# Reading a nanobody's grip on an SMP-30-family protein, one mutation at a time

The binder covers a mixed surface on its target: greasy and aromatic side chains sit beside acids and bases, on loops and the strands next to them. The target is an SMP-30/gluconolactonase/LRE family protein from Planctomycetota, and the sequence shown may be only one domain of it. The binder is a nanobody, a single antibody domain that reaches out with three loops, CDR1 to CDR3. Every structure here is modelled, and every statement about binding is a computed expectation, not a laboratory result.

Target sequence: MPNGLTLWPDGGTLVVADWEHPALQTFRVEADGGLKFQDRYYGPVQIPAGQDKPGSDGMTVDDIGRLFVATHAGLQMFDPTGRPCGAITKPQTKFLSNVKFGGPDFDTVYVTSSDRIYKRKLKTKGTPHFLRAAVAATK

Starting nanobody: QVQLQESGGGLVQPGGSLRLSCAASGDISNVFAMGWYRQSPGKQRELVATINSRGSTTHVYSVKGRFTISRENAKNAWYLQMNSLKPEDTGVYYCHALFSPPDQSWGQGTQVTVSS

Modelled complex:
Amino acid sequence: MPNGLTLWPDGGTLVVADWEHPALQTFRVEADGGLKFQDRYYGPVQIPAGQDKPGSDGMTVDDIGRLFVATHAGLQMFDPTGRPCGAITKPQTKFLSNVKFGGPDFDTVYVTSSDRIYKRKLKTKGTPHFLRAAVAATK
Amino acid sequence: QVQLQESGGGLVQPGGSLRLSCAASGDISNVFAMGWYRQSPGKQRELVATINSRGSTTHVYSVKGRFTISRENAKNAWYLQMNSLKPEDTGVYYCHALFSPPDQSWGQGTQVTVSS
């Protein structure tokens, strides 16, 4: 079940998430507005232990190609090379539904979870501090 | 396919400077962002700095104020100026290009060694 989608900032690439499947799919946006499947550039989202679906939903892409995916396992992140580079745990037990960048310096991540909106300022502009620690932990 | 070639690596003493260059051959009209990554022995390749097609730059915290990424569009070239080098900066440095739609190219890497 395709659920979330986002465009790269240049409007030329569409990323599609599936609530039931961990794979993320990318498409080229043609000059006439048509879509052509490109590949699975980003690695798959992780499914938490004890669950059988990732719950992938809203997504956003920053200005250097990092992807952020709202999932059952929290906010999962991918670096510009398409590899997983960490996750932020959910602010509450309910799943995340959407994610966007904002704030004066475009370094704040806003996520939706059920009836609430949460935010977290990134430690470095455009490079989430926690991504480095989580990637190192997973090896 | 675009080919990337790094140059400028070498051996330098702590506190010294190096300037890495990345030259691209082939069609780079669809480049979305360029970056420098580094890999120390036994560790995963990690981001150092990026610059997007609009010139916006990002540097990881450990190199902020010491390293500067830049580009020269007329030459299809990208640079990493590395100042105040520390032994912890030792590693293989790779040039990386991200294209839109997404694809990527890597250089072969250039060794940077910071030691007495």
């Amino acid at each position: 079940m395709p659920n979330g989608l986002t465009l790269w900032p240049d409007g030329g690439t569409l990323v599609v998430a599936d609530w039931e499947h961990p794979a993320l799919q990318t498409f080229r946006v043609e000059a006439d507005g048509g879509l052509k499947f490109q590949d699975r550039y980003y690695g798959p989202v992780q499914i938490p232990a004890g669950q059988d679906k990732p719950g992938s939903d809203g997504m956003t892409v920053d200005d250097i190609g990092r992807l952020f995916v709202a999932t059952h396992a929290g906010l999962q992140m991918f670096d510009p090379t398409g590899r997983p580079c960490g996750a932020i745990t959910k602010p509450q037990t309910k799943f995340l539904s959407n994610v966007k960048f904002g704030g004066p310096d475009f370094d704040t991540v806003y996520v939706t979870s059920s009836d609430r909106i949460y935010k977290r300022k990134l430690k470095t502009k455009g490079t989430p501090h926690f991504l480095r620690a989580a990637v190192a932990a997973t090896k | 396919q675009v080919q990337l070639q790094e140059s400028g690596g070498g051996l330098v003493q702590p506190g010294g400077s190096l300037r890495l260059s990345c030259a691209a051959s082939g069609d780079i009209s669809n480049v979305f962002a360029m970056g420098w990554y580094r890999q120390s022995p036994g560790k995963q390749r990690e981001l150092v700095a990026t610059i997007n097609s609009r010139g916006s730059t990002t540097h990881v915290y450990s190199v902020k104020g010491r390293f500067t990424i830049s580009r020269e569009n007329a030459k299809n070239a990208w640079y990493l100026q590395m100042n105040s080098l520390k032994p912890e900066d030792t590693g293989v440095y790779y040039c990386h290009a991200l294209f839109s739609p997404p694809d990527q190219s890597w250089g072969q890497g250039t060794q940077v060694t910071v030691s007495s």

Numbering runs straight along each chain. In the starting model, binder F32 in CDR1 lies against target W8, P9 and I64. CDR2 sits near the acid D63 on the target, where binder N52 and R54 make polar contacts. CDR3 spreads across target W8, R28, Y41 and T81. Each mutant below is compared with the working design, the best one so far.

## F32L

Q: What happens when F32, in the binder's CDR1, becomes leucine?

A: Predicted binding is far weaker, and the working design stays as it is. F32 packs against target W8, P9, D10, D63, I64 and G65; with L32, the model finds no placement it can trust. Leucine is smaller and has no aromatic ring, so it probably fills this patch less well.

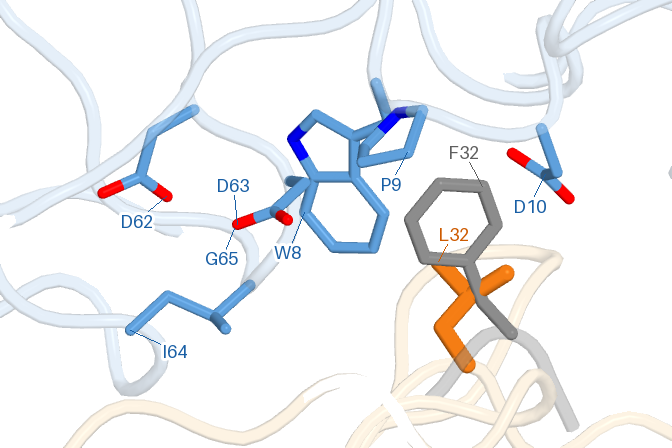
Close-up of F32L, with the old side chain in gray, the new one in orange and target residues, including W8, P9 and I64, in blue. These views use one predicted model apiece and draw its polar contacts as dashes; some don't hold up in repeat predictions, and the text doesn't count them.

## N52Y + R54N + P101D

Q: Can two CDR2 positions and one in CDR3 change together, as N52Y, R54N and P101D?

A: Predicted binding is far weaker, so none of the three is kept. In the working design, the N52 side chain hydrogen-bonds to the backbone of target D63, R54 forms a salt bridge with D63, and P101 packs on target R28. The mutant has no reliable modelled pose. Losing the charge pairing at R54 may contribute, but the three mutations cannot be separated.

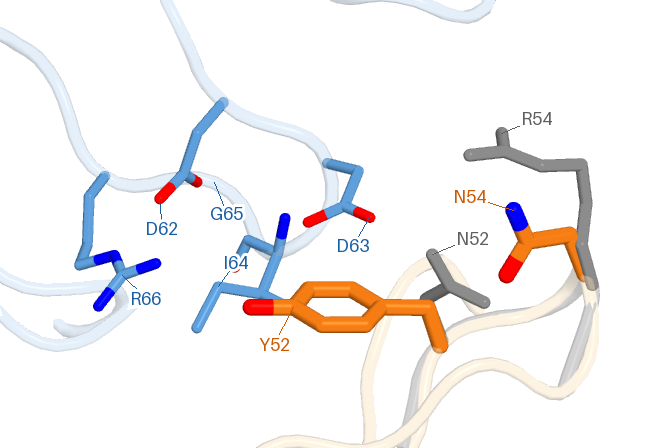
N52Y and R54N, with the mutant laid onto the earlier design's pose near target D63, I64 and R66.

## S100N

Q: How does the CDR3 mutation S100N fare on its own?

A: Predicted binding is about unchanged, and the working design keeps S100. That serine packs on target W8 and hydrogen-bonds to D10 and T13. N100 gives these up and packs on D10 instead. The small serine's contacts are therefore probably not decisive in the prediction.

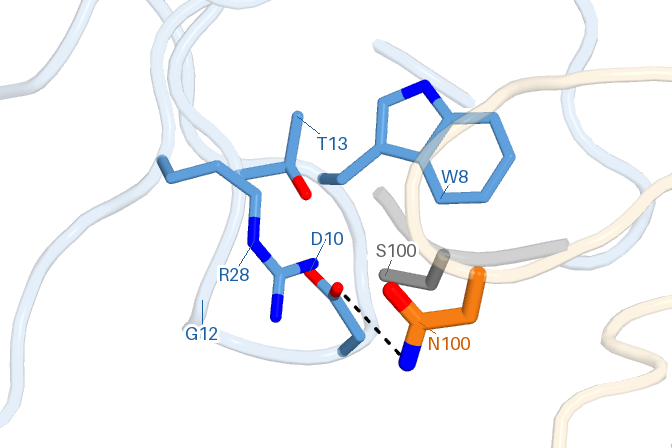
Close-up of S100N beside target W8, D10 and T13.

## F32Y + L98I + S100T

Q: What if three side chains are swapped for close relatives: F32Y in CDR1, with L98I and S100T in CDR3?

A: Predicted binding is far weaker, and the working design is unchanged. F32 and L98 both pack on target W8, with L98 also touching Y41 and P80, while S100 adds its polar contacts to D10 and T13. The model loses confidence in the whole arrangement. Tyrosine brings a polar hydroxyl to a largely greasy contact, which may hurt, but the trio hides each mutation's share.

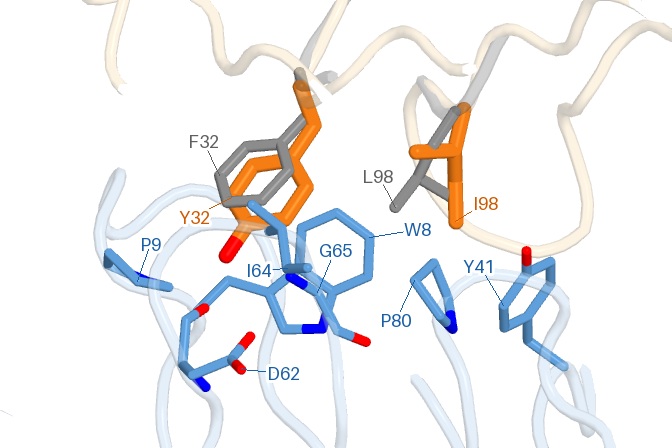
F32Y and L98I, with the mutant laid onto the earlier design's pose around target W8, I64 and P80.

## S56I + T58A + P102G

Q: Does the interface tolerate S56I and T58A in CDR2 together with P102G in CDR3?

A: Predicted binding is about the same, so the working design remains. I56 now packs on target D63, which S56 only grazes. A58 keeps the contact with I64 but drops G126. G102 loses the proline's packing on W8, T13, T26 and Y41, and S100 loses its hydrogen bonds to D10 and T13. Gains and losses may offset one another; the contacts do not settle it.

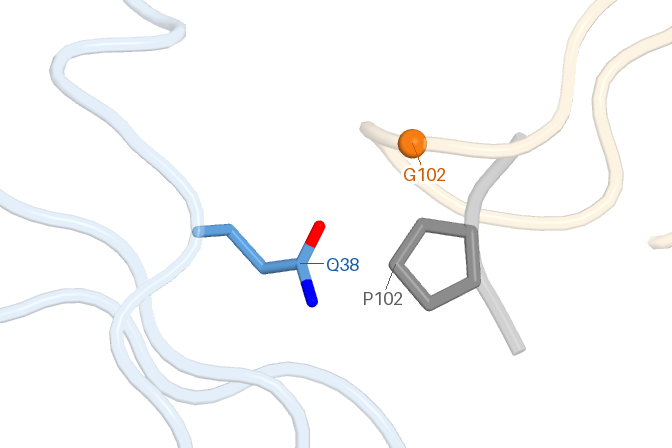
Close-up of P102G near target Q38, with the old binder laid onto the new pose.

## A33T + S56R

Q: What do A33T in CDR1 and S56R in CDR2 do as a pair?

A: Predicted binding is stronger, and both mutations enter the working design. T33 keeps its packing on target I64 and adds a side-chain hydrogen bond to that residue's backbone. R56 forms a salt bridge with target D63, packs on D63 and K125, and hydrogen-bonds to T124, though it also sits near the like-charged R66. Opposite charges at R56 and D63 plausibly help, but the pair is not split.

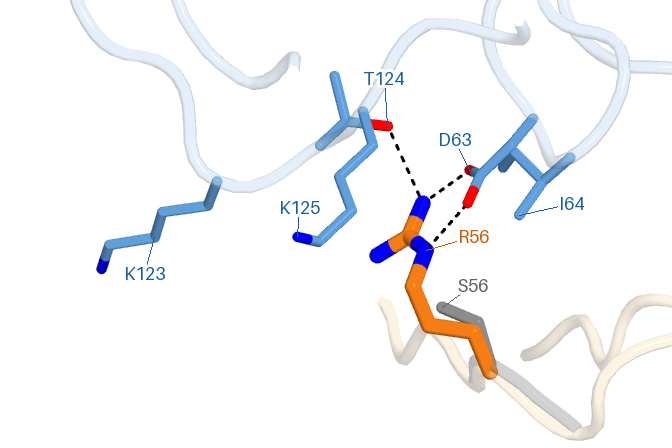
Close-up of S56R near target D63, T124 and K125, with the old binder laid onto the new pose.

## F32L + R56Q + S100N

Q: With R56 now in place, what is the effect of F32L, R56Q and S100N together?

A: Predicted binding is far weaker, and the working design holds. The mutant has no dependable pose, so its new contacts cannot be read. Q56 lacks the charge that pairs R56 with target D63, but F32L alone has already proved enough for a loss of this size. The result says little about the other two mutations.

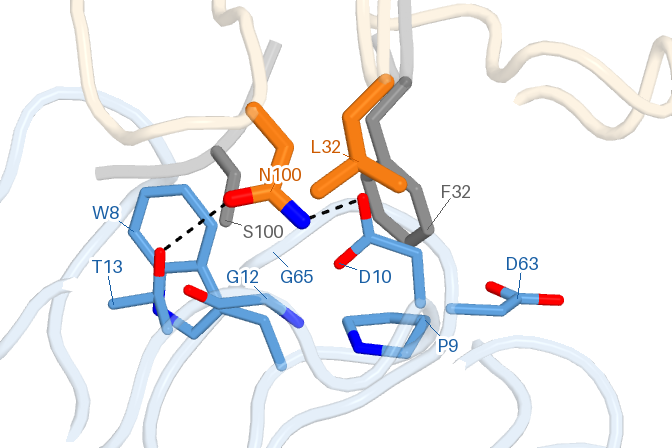
Close-up of F32L and S100N near target W8, P9, D10 and T13.

## T58R + P102L

Q: Can larger side chains serve at both T58 in CDR2 and P102 in CDR3, as T58R and P102L?

A: Predicted binding is weaker, so neither is adopted. R58 still packs on target I64 and hydrogen-bonds to the backbone of K123, but it comes close to R66, and that like charge may count against it. L102 gains packing on T13, T26 and R28. Elsewhere, T50 loses I64, H96 loses T81 and S100 loses its hydrogen bond to D10.

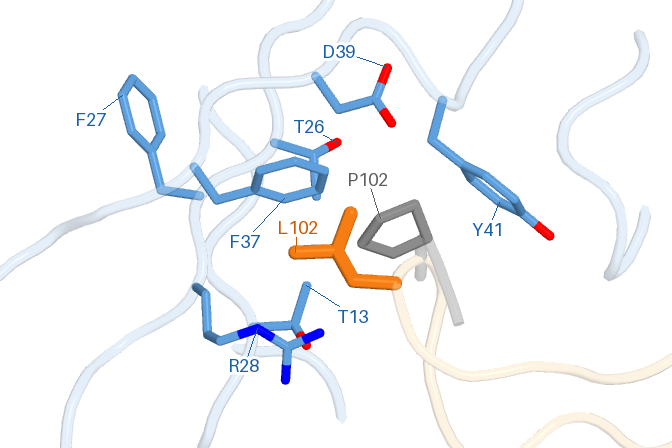
Close-up of P102L beside target T13, T26 and R28.

## D103N

Q: What if D103, in CDR3, loses its charge through D103N?

A: Predicted binding is about unchanged, and D103 stays in the working design. The aspartate forms a salt bridge with target R28, whereas N103 only brushes that residue. T50 also loses its packing on I64. This salt bridge therefore seems to add little to the prediction.

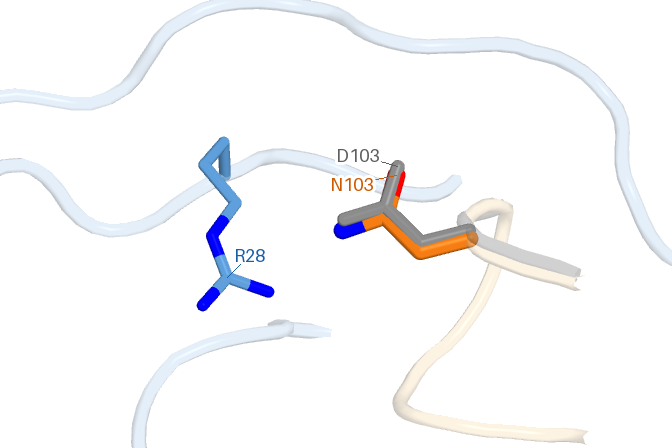
Close-up of D103N facing target R28.

## S53A + D103E

Q: What follows from S53A in CDR2 and D103E in CDR3?

A: Predicted binding again stays about level, and the working design is not replaced. Position 53 has no steady target contact before or after. E103 keeps the salt bridge with target R28, as expected when one acid replaces another.

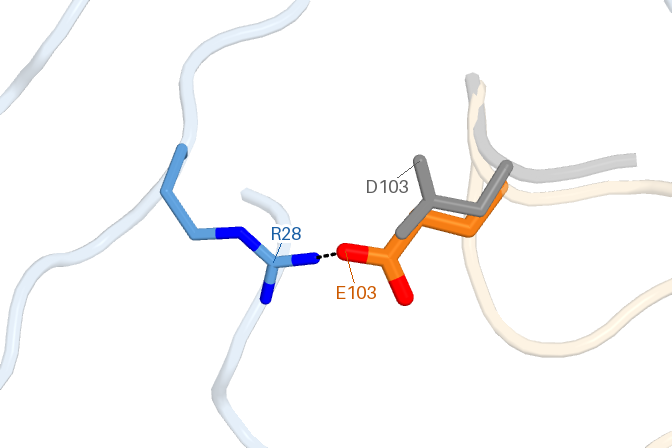
Close-up of D103E facing target R28.

## S53D + L98I + P102T

Q: How does the model respond to S53D in CDR2 with L98I and P102T in CDR3?

A: Predicted binding is weaker, and the mutant is set aside. I98 still packs on target W8 and P80, and T102 gains packing and a hydrogen bond at Q38. But the binder shifts on the surface, with T50 losing I64, H96 losing T81 and S100 losing D10. Which mutation drives the shift is unclear.

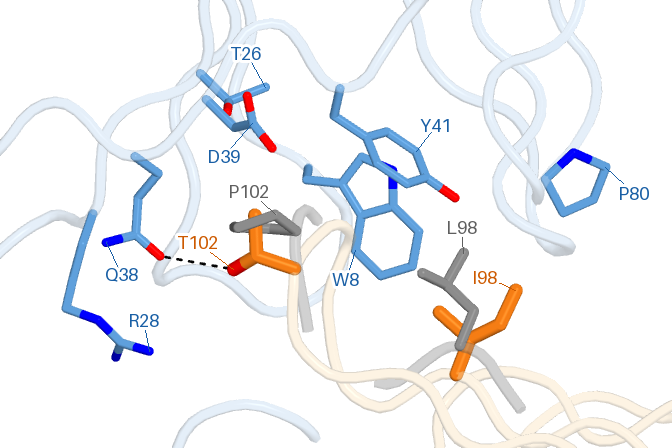
Close-up of P102T and L98I near target W8, Q38 and P80.

## P102G

Q: What does P102G do by itself?

A: Predicted binding is about the same, so the working design keeps P102. Here the proline only lightly touches target R28, D39 and Y41, and G102 merely grazes Q38. S100 loses its hydrogen bond to D10, while R45 comes near the like-charged R83. The side chain at 102 appears dispensable in this setting.

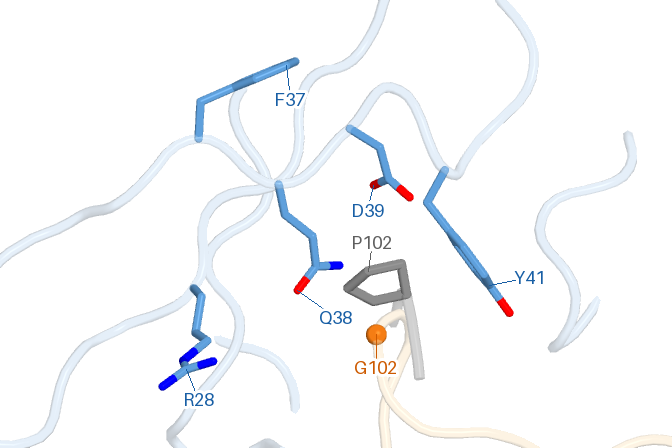
Close-up of P102G near target R28, Q38 and Y41.

## N52Y + R56K

Q: Can CDR2 take N52Y alongside R56K?

A: Predicted binding is far weaker, and both mutations are dropped. N52 hydrogen-bonds to target D63 through both its backbone and its side chain, and R56 pairs with the same acid. No trustworthy pose remains. Lysine keeps the positive charge, so the bulk of Y52 is a possible culprit, though this pair cannot prove it.

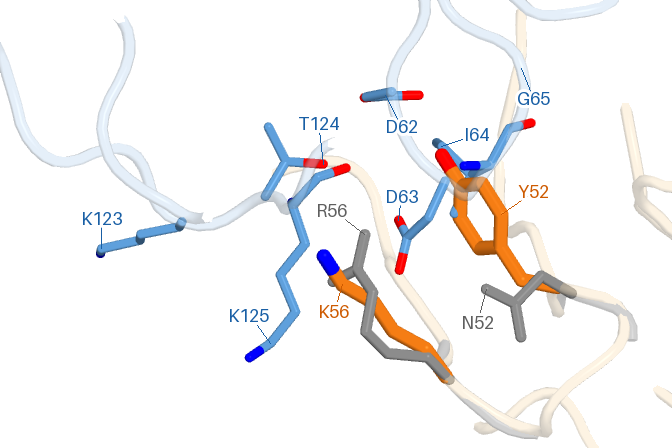
R56K and N52Y, with the mutant laid onto the earlier design's pose near target D63, I64 and K125.

## F32I + D103S

Q: What if F32I in CDR1 is joined by D103S in CDR3?

A: Predicted binding is weaker, and the working design stands. I32 still packs on target W8 and P9 and gains D10, but it loses D63, I64 and G65. S103 has no steady contact in place of the salt bridge with R28. Isoleucine has no aromatic ring to cover the patch, a likely handicap, though the mutations are tested together.

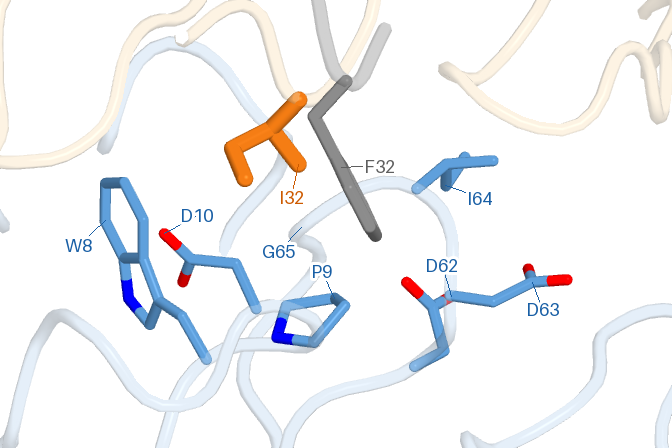
Close-up of F32I near target W8, P9, D10 and I64.

## D103Q

Q: And if D103 becomes a neutral but longer residue, as D103Q?

A: Predicted binding is stronger, and Q103 joins the working design. The salt bridge with target R28 disappears, and Q103 itself only skims Q38. Next door, the backbone of P102 gains a hydrogen bond to Q38, which may help. The contacts do not fully explain why glutamine does better here than asparagine.

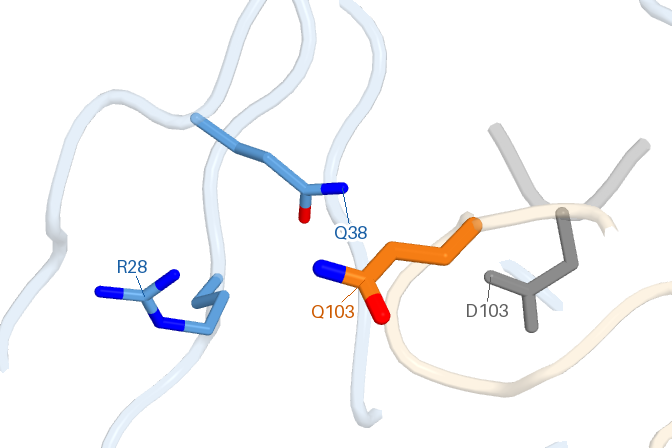
Close-up of D103Q near target R28 and Q38.

## T58I

Q: Does T58I in CDR2 suit the neighboring target surface?

A: Predicted binding is weaker, so T58 is retained. I58 keeps the packing on target I64 and adds T124, yet T33 loses its hydrogen bond to the backbone of I64. The extra greasy contact apparently does not repay that loss.

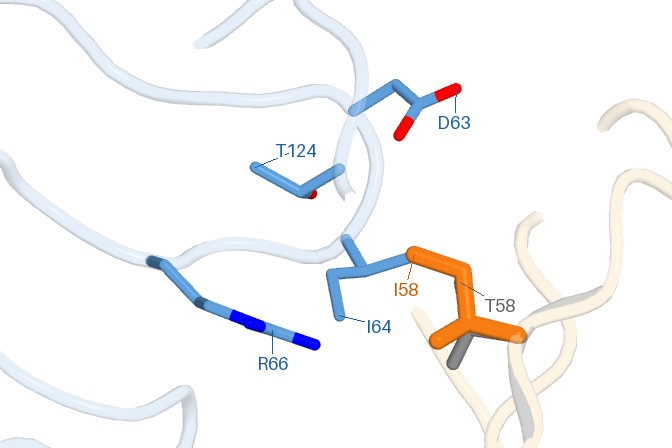
Close-up of T58I near target I64 and T124, with the old binder laid onto the new pose.

## L98Y + P102S

Q: Can CDR3 accept L98Y and P102S together?

A: Predicted binding is far weaker, and the working design is untouched. Y98 still packs on target W8 and P80 but loses Y41. S102 only grazes T13, giving up the proline's wider packing and its backbone hydrogen bond to Q38. The pose shifts, and T50 and H96 lose I64 and T81. Tyrosine's greater size may force the move, but the pair leaves this open.

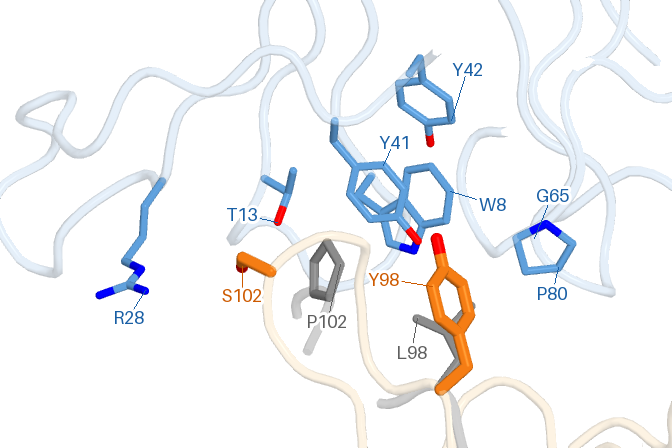
Close-up of L98Y and P102S near target W8, T13, Y41 and P80, with the old binder laid onto the new pose.

## V31I + R54K + T58E

Q: What do V31I in CDR1 and R54K and T58E in CDR2 do in combination?

A: Predicted binding is stronger, and all three mutations are carried forward. Positions 31 and 54 have no steady target contact before or after. E58 gives up I64 but forms a salt bridge with target R66, packs on K125 and hydrogen-bonds to the backbone of G126. An acid suits this basic patch, so T58E is the likeliest contributor, although it is not tested alone.

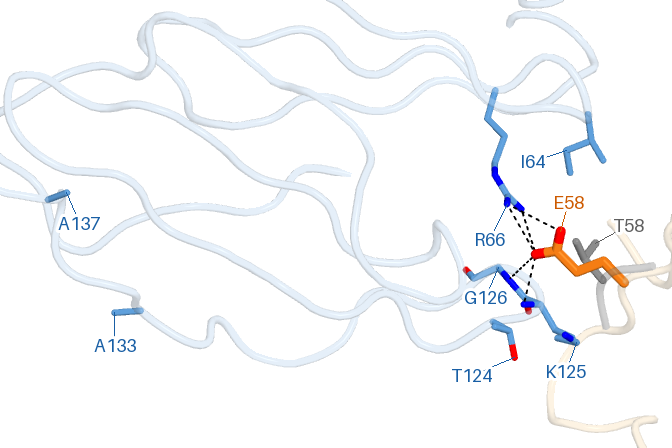
Close-up of T58E near target R66, K125 and G126.

## The best design

The last working design is the overall best. It carries V31I, A33T, R54K, S56R, T58E and D103Q, and its predicted binding is far stronger than the starting nanobody's.

Final nanobody: QVQLQESGGGLVQPGGSLRLSCAASGDISNIFTMGWYRQSPGKQRELVATINSKGRTEHVYSVKGRFTISRENAKNAWYLQMNSLKPEDTGVYYCHALFSPPQQSWGQGTQVTVSS

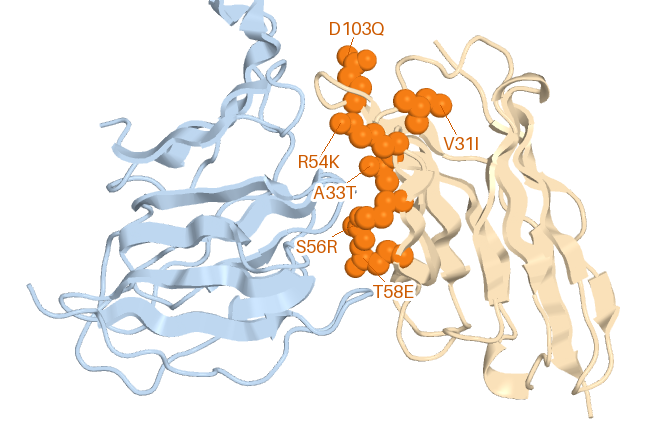
The whole final complex, with the target in pale blue, the binder in pale orange and the side chains that differ from the start as orange spheres.

## What this target wants from a binder

The predictions favor an aromatic, greasy side chain at binder position 32, against target W8, P9 and I64. Phenylalanine is the safest choice: leucine alone is costly, and the mutants containing tyrosine or isoleucine there also do worse. Leucine at 98 looks worth keeping beside W8 and P80, though its replacements are only tested in company.

Around target D63, they favor a compact, polar N52 and a positively charged R56. Both mutants with Y52 fail badly, but each carries other mutations. T33 may add a useful polar contact at I64. Position 58 faces the bases R66 and K125, where an acid looks promising; isoleucine does worse alone, and arginine does worse alongside P102L.

CDR3 offers some freedom. Asparagine at 100 and glycine at 102 are tolerated as single mutations, while glutamine is favored at 103 even without the salt bridge to R28. The main things to avoid are shrinking F32, placing more positive charge near R66, and assuming that each added contact will improve predicted binding.